# Side-chain swaps in a nanobody against a MerR family regulator

The target was a MerR family DNA-binding transcriptional regulator from Micrococcaceae.

Target sequence: MPCTAKHTMHIGELADRTGLSLRTIRHYGEIGLLPASTRTEGGFRVFSESDYSKVFGIRCLKFLGFDLETIAEMLDFVQNPDTSQLTRIQALVVEARISLDTMEQQLVEVNNFIAALERKSTDALPG

Starting nanobody, numbered sequentially along the chain: EVQLVESGGGLVQAGGSLRLSCVASGINFGLNLAAWYRQPPGNERDWVATIDGSSTYYADSVKGRFTVSRDNAKNTLYLQMNSLEPEDTATYYCWDDARNIWGQGTLVTVSS

Co-folded model of the target and the binder:
């Protein structure tokens, strides 16, 4: 029954799945990043798996340091590829890769530092 | 303690200007997403303006009249409001996305 199986969720489930606050999700709607949602007969907004994927993408790209305007541009390309944007999008992907590589290196350094703190605190334990 | 404190509200004549400030303590605004909202008397809180990195966004009702900005040396978010109209009368709130916190609000009253 593929046309009767609809994967929808309320804002609370979307927040839980994405790790964002309800206010952040509403804010994305207000600035136009989450346009066009459906409502139940009770008037509550419902979100699709496509909405979840978009919010997840926003969260990932925010983590990499992109502002919302640039994120919207990248997500628009994913939905509606346009060859006139290709050079711009390719440059943004390179930038995203560089950010990610930098963060991976920083995580190794942080992990090593935490390990050192753990050893020192264990050595200081009485008994 | 993490706090946002708004100031700069008051009574102003239609056509006038005000600058609102929001000072953060316990956190730094940095380049993070922050916004101004407002709550007109007897109404819901509405979005006004957003700053994220160097990008700014405005509700249609305030475009061209309001400017959001940030001074990281003072850890302060600003809202410059020009050409004020009676419909701009509201309590204005500062919001920080990273911690999902609000200030207590500052009242702006625009008289005709």
């Amino acid at each position: 029954m593929p046309c009767t199986a609809k994967h929808t969720m309320h804002i609370g489930e979307l927040a839980d799945r994405t790790g964002l606050s309800l206010r952040t999700i509403r804010h994305y709607g207000e600035i136009g990043l989450l346009p066009a949602s459906t409502r139940t007969e009770g008037g509550f907004r419902v979100f699709s798996e496509s909405d979840y994927s978009k919010v997840f993408g926003i969260r990932c790209l925010k983590f990499l340091g992109f502002d919302l305007e640039t994120i919207a541009e990248m997500l628009d390309f994913v939905q509606n590829p346009d060859t006139s944007q290709l050079t711009r999008i390719q440059a943004l992907v390179v930038e995203a890769r560089i950010s990610l590589d930098t963060m991976e290196q920083q995580l190794v350094e942080v992990n090593n530092f935490i390990a050192a703190l753990e050893r020192k605190s264990t050595d200081a334990l009485p008994g | 303690e993490v706090q946002l404190v708004e100031s700069g509200g008051g009574l102003v004549q239609a056509g006038g200007s005000l600058r609102l400030s929001c000072v953060a303590s316990g956190i730094n605004f940095g380049l993070n997403l922050a916004a101004w909202y407002r709550q007109p008397p007897g109404n819901e809180r509405d979005w006004v303006a957003t700053i994220d990195g160097s990008s700014t966004y405005y509700a249609d009702s305030v475009k061209g009249r309001f400017t959001v900005s940030r001074d990281n040396a003072k850890n302060t978010l600003y809202l410059q409001m020009n050409s004020l109209e009676p419909e701009d009368t509201a309590t204005y709130y500062c919001w920080d996305d990273a911690r999902n916190i609000w200030g207590q609000g500052t009242l702006v009253t625009v008289s005709s």

All structures and binding outcomes described here were predicted by computation, and none was measured.

## 1. N100->Y

The first step put tyrosine in place of the binder's N100, a CDR3 residue that rested against target S21. The predicted effect on binding was strongly negative, and the starting design remained the current lead.

The variant could not be placed reliably on the target, so there were no new contacts to inspect. A large aromatic ring may not fit beside S21.

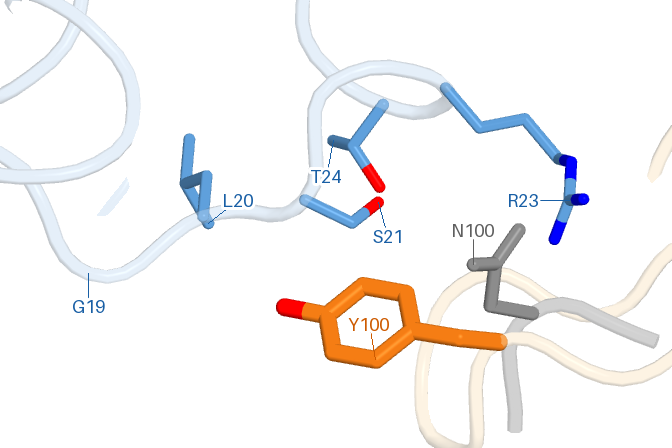
N100->Y near target S21, R23 and T24, with the old side chain in gray, the new one in orange and target residues in blue. Each close-up shows one of several predicted models, with close polar atoms joined by dashes; the text counts only contacts that most of the models share.

## 2. S55->N/Y57->N

Two CDR2 residues changed together. Binder S55 had hydrogen-bonded to target D67 and E69, while binder Y57 lay against E69 and hydrogen-bonded to its backbone. The modelled interface after S55->N/Y57->N was plausibly far less stable, and the pair was dropped.

No dependable binding geometry emerged. Asparagine adds bulk at 55 and removes a broad ring at 57, and either change could have been responsible.

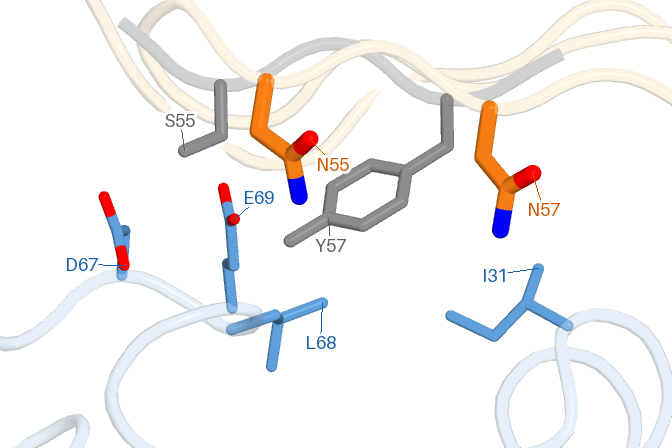
S55->N/Y57->N beside target I31, D67, L68 and E69.

## 3. Y57->F

This swap kept the ring of binder Y57 but removed its hydroxyl, at a position that touched target E69 and bonded to its backbone. Predicted binding after Y57->F was stronger, and the variant became the current lead.

F57 gave up the hydrogen bond and settled against target I31 and L68, whose hydrophobic side chains probably suit a fully nonpolar ring. Nearby, binder S54 gained a hydrogen bond to target D67, and binder S55 gained packing and a backbone hydrogen bond with target E69. Binder Y37 lost its packing against target E30.

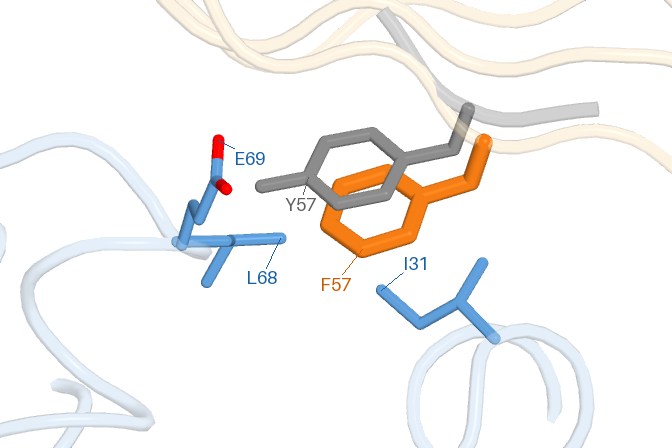
Y57->F with target I31, L68 and E69.

## 4. S55->F

Phenylalanine replaced binder S55, which now sat against target E69 and hydrogen-bonded to both it and D67. With this swap applied, binding was predicted to go down sharply, so serine stayed.

The prediction gave no trustworthy arrangement of the two proteins. The ring cannot make serine's hydrogen bonds, and it was probably too bulky for a spot so close to the target.

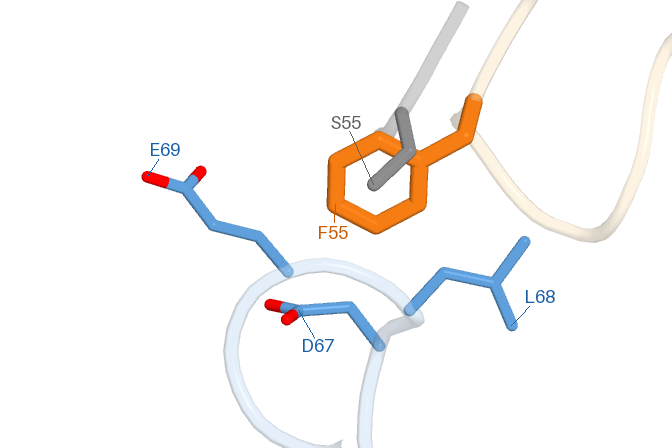
S55->F next to target D67, L68 and E69.

## 5. D52->N

Binder D52, in CDR2, formed a salt bridge with target K62, touched target D67 and L68, and hydrogen-bonded to the L68 backbone. What D52->N did in the model, basically, was greatly reduce binding, and it was discarded.

The variant had no well-defined bound position. Asparagine is nearly the same shape as aspartate but neutral, which suggests that the negative charge facing K62 mattered.

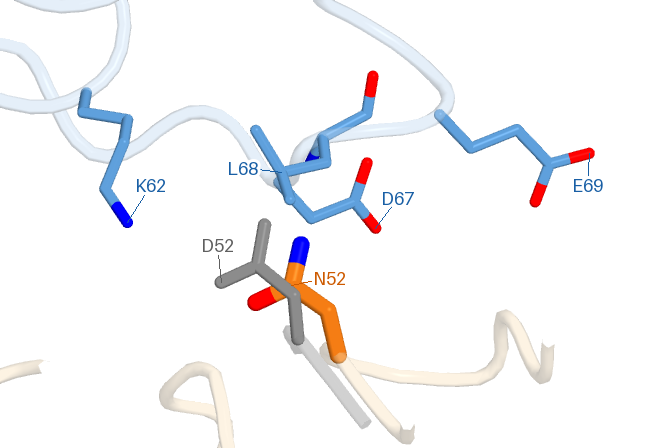
D52->N among target K62, D67, L68 and E69.

## 6. L33->A

In CDR1, binder L33 nestled against target H27 and L68, and this step trimmed it to alanine. The current lead was predicted to remain by far the better binder.

The variant's contacts could not be assigned with confidence. A lone methyl group probably cannot reach across the space that leucine filled, leaving a gap beside L68.

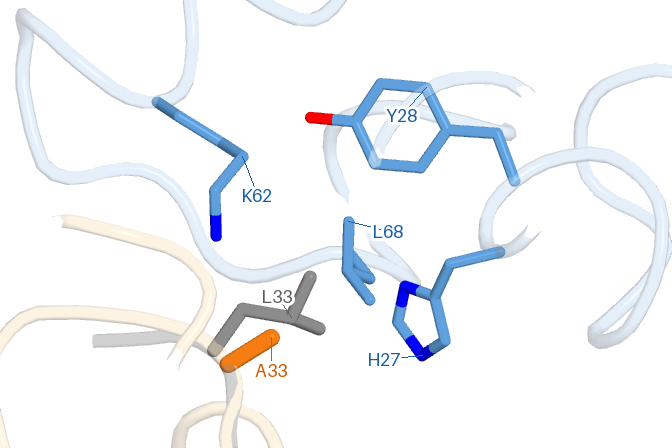
L33->A facing target H27, Y28, K62 and L68.

## 7. D52->V

Valine took the place of binder D52, the partner of target K62 and the L68 backbone. The computed effect on binding was severely negative, and aspartate was retained.

No convincing complex was found. Valine's side chain offers neither a charge nor a hydrogen-bond acceptor, so it presumably left both polar partners unsatisfied.

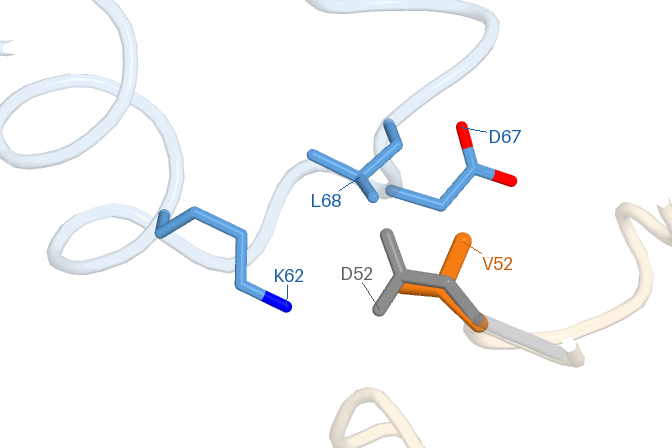
D52->V laid onto the earlier design's pose, with target K62, D67 and L68.

## 8. L33->W

Here binder L33, in contact with target H27 and L68, was enlarged to tryptophan. The resulting interface was expected to be much less stable, and the swap was set aside.

The nanobody's placement was too uncertain to interpret. Taken with the alanine result, this suggests a space of limited size, which alanine underfills and tryptophan overcrowds.

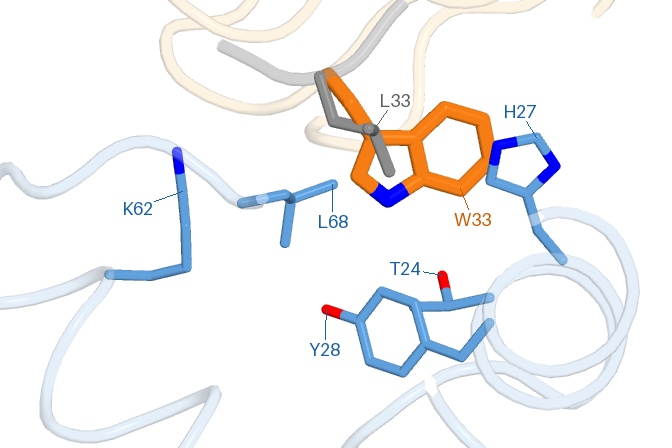
L33->W amid target T24, H27, Y28, K62 and L68.

## 9. S55->Y

Binder S55, with its hydrogen bonds to target D67 and E69, became tyrosine. Modelled binding after S55->Y was much weaker, leaving the current lead in place.

Y55 still leaned on D67 and E69 but hydrogen-bonded to neither. Binder S54 also lost its bond to target D67, and binder F57 lost contact with target I31. The large ring may have displaced CDR2 enough to disturb the neighboring hydrophobic contact.

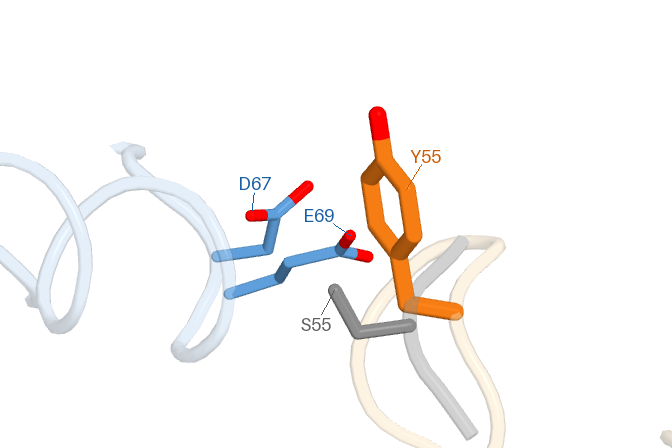
S55->Y alongside target D67 and E69.

## 10. D52->E/N100->T

This step lengthened binder D52, the salt-bridge partner of target K62, and put threonine at binder N100, beside target S21. With both swaps applied, predicted binding fell steeply, and neither was kept.

E52 preserved the salt bridge and still touched target L68, but lost the backbone hydrogen bond and the contact with target D67. T100 only grazed S21. Binder Y37 and W95 also lost packing against target R23 and T24, respectively. Charge alone may be insufficient at 52 without aspartate's shorter reach, although the threonine could also explain the loss.

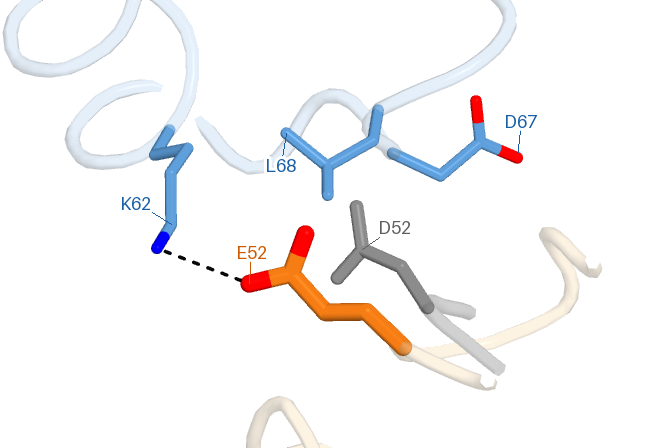
D52->E with target K62, D67 and L68.

## 11. S55->A

Alanine removed the hydroxyl from binder S55, which hydrogen-bonded to target D67 and E69. In essence, S55->A boosted predicted binding, and it joined F57 in the current lead.

A55 fitted against D67 and E69 without hydrogen bonds, and binder S54 lost its bond to D67 as well. The contacts alone do not explain the gain. One possibility is that serine's bonds did little to repay the cost of pulling water away from polar groups. Across the variants at 55, small size seemed to matter more than hydrogen bonding.

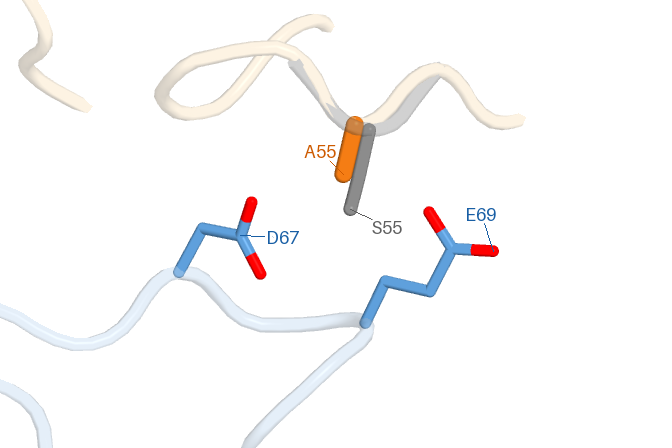
S55->A beside target D67 and E69.

## 12. L33->I

Binder L33, lying against target H27 and L68, was exchanged for its isomer isoleucine. The variant was predicted to roughly match the current lead as a binder, so the lead kept leucine.

I33 held on to L68 and touched target K62 instead of H27. Binder Y37 lost its hydrogen bonds to target R23 and H27, along with its packing on H27. A hydrophobic side chain of the same volume apparently filled the space about as well, despite these shifts.

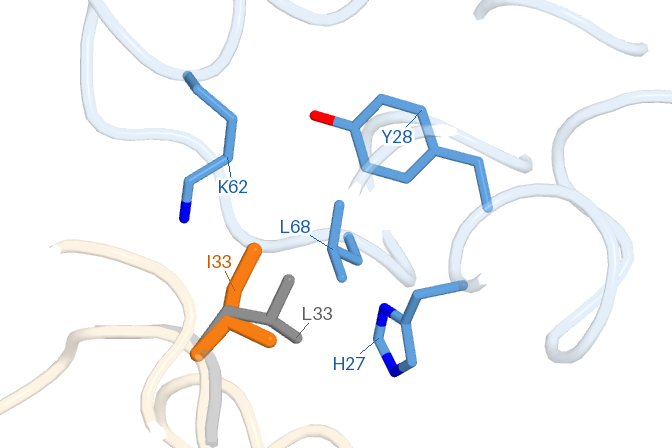
L33->I near target H27, Y28, K62 and L68.

## 13. D52->R/F57->L

Arginine replaced binder D52, opposite target K62, while leucine replaced binder F57, which by now touched target I31, L68 and E69. The predicted effect on binding was heavily negative, and the pair was rejected.

No reliable docking resulted. A long, positive side chain would be expected to repel K62, consistent with the other swaps at 52. The contribution of leucine at 57 could not be separated out.

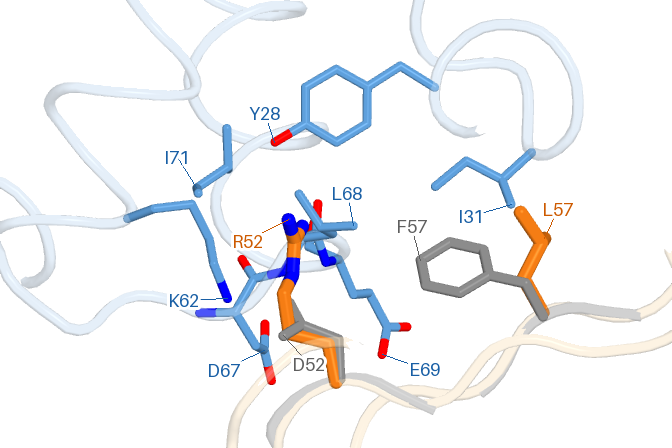
D52->R/F57->L overlaid on the earlier design's pose, with target I31, K62, D67, L68 and E69.

## 14. L33->W/D52->Y

Aromatic residues went into two binder positions that both touched target L68: L33, which also met target H27, and D52, which paired with target K62. The computed interface was plausibly much less stable, and the current lead stood.

The model did not settle on a credible complex. Tryptophan at 33 had already been damaging alone, and tyrosine at 52 probably added crowding while removing the charge.

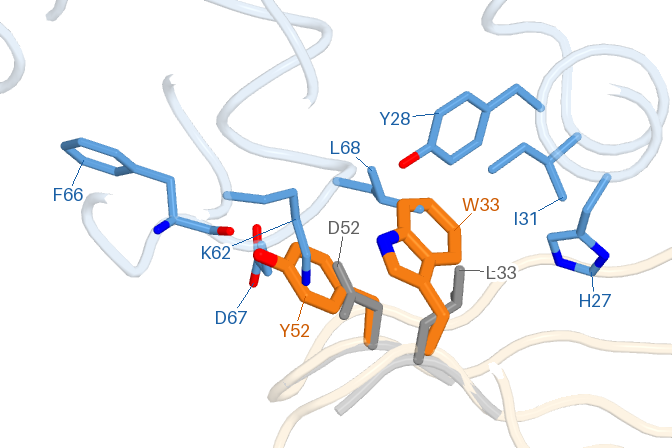
L33->W/D52->Y superimposed on the earlier design's pose, with target H27, Y28, K62, D67 and L68.

## 15. S54->K

Binder S54, a CDR2 residue that only brushed target D67, became lysine. Predicted binding after S54->K was about the same, and serine was kept.

K54 likewise made only glancing contact with D67, and no salt bridge appeared. The position is probably exposed to water, where a flexible lysine gains little from a nearby opposite charge.

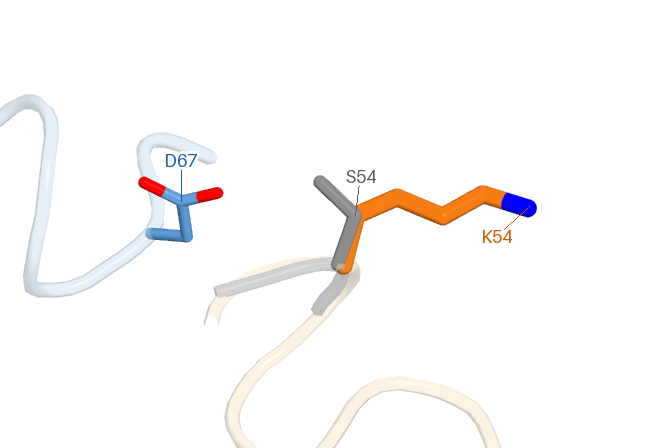
S54->K next to target D67.

## 16. L31->N/L33->I

Two CDR1 residues changed: binder L31, which had no consistent contact with the target, and binder L33, which touched target H27 and L68. With L31->N/L33->I, the variant was predicted to outperform the current lead as a binder, and it took over.

N31 lightly brushed target K62, and I33 sat against K62 and L68. Binder Y37 and W47 lost their contacts with target H27. Because L33->I alone had been neutral in the same background, L31->N seems to have made the difference, by itself or in cooperation with I33. The contacts do not show why, though a polar residue may suit this part of the loop better than leucine.

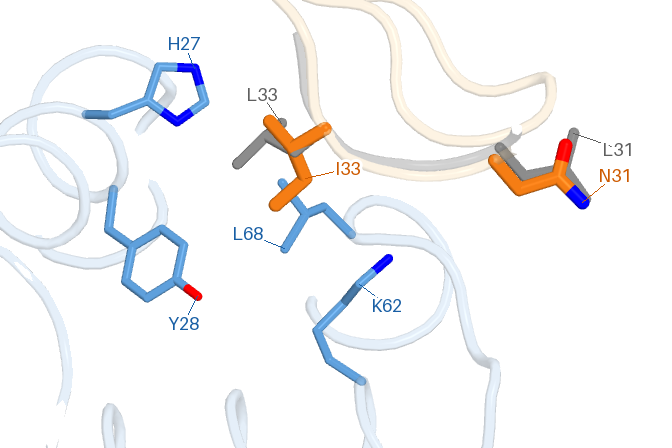
L31->N/L33->I with target H27, Y28, K62 and L68.

## The resulting design

The best design overall carried L31->N/L33->I/S55->A/Y57->F. It was predicted to bind far better than the starting nanobody, with moderate confidence in the modelled interface.

Final sequence: EVQLVESGGGLVQAGGSLRLSCVASGINFGNNIAAWYRQPPGNERDWVATIDGSATFYADSVKGRFTVSRDNAKNTLYLQMNSLEPEDTATYYCWDDARNIWGQGTLVTVSS

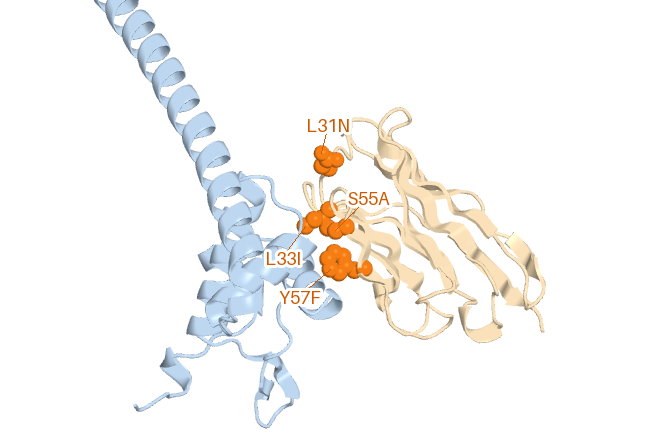
The whole final complex, with the target in pale blue, the binder in pale orange and side chains that differ from the start as orange spheres.

## What this target wants from a binder

The predictions favor a close fit around target K62 and the D67 to E69 stretch. Aspartate is preferred at binder position 52, where it meets both the K62 charge and the L68 backbone. Around it, they favor a medium-sized aliphatic residue at 33, a small alanine at 55, and phenylalanine at 57 against target I31 and L68. Asparagine at binder position 31 was favorable alongside I33, while position 54 accepted lysine without benefit.

The rest of the modelled interface lay on target S21 and the helix that follows. Binder Y37 met target R23 and E30, binder W47 met target E30 and I31, and binder T50 hydrogen-bonded to target H27. Binder W95, D97, N100 and W102 together covered target S21, R23, T24 and H27. Of these binder residues only N100 was varied, so the preferences of the others remain untested.

The predictions argue against replacing D52, putting aromatic rings at 55, using alanine or tryptophan at 33, or placing tyrosine at 100. At 55 and 57, they favor well-fitted nonpolar side chains even at the cost of hydrogen bonds.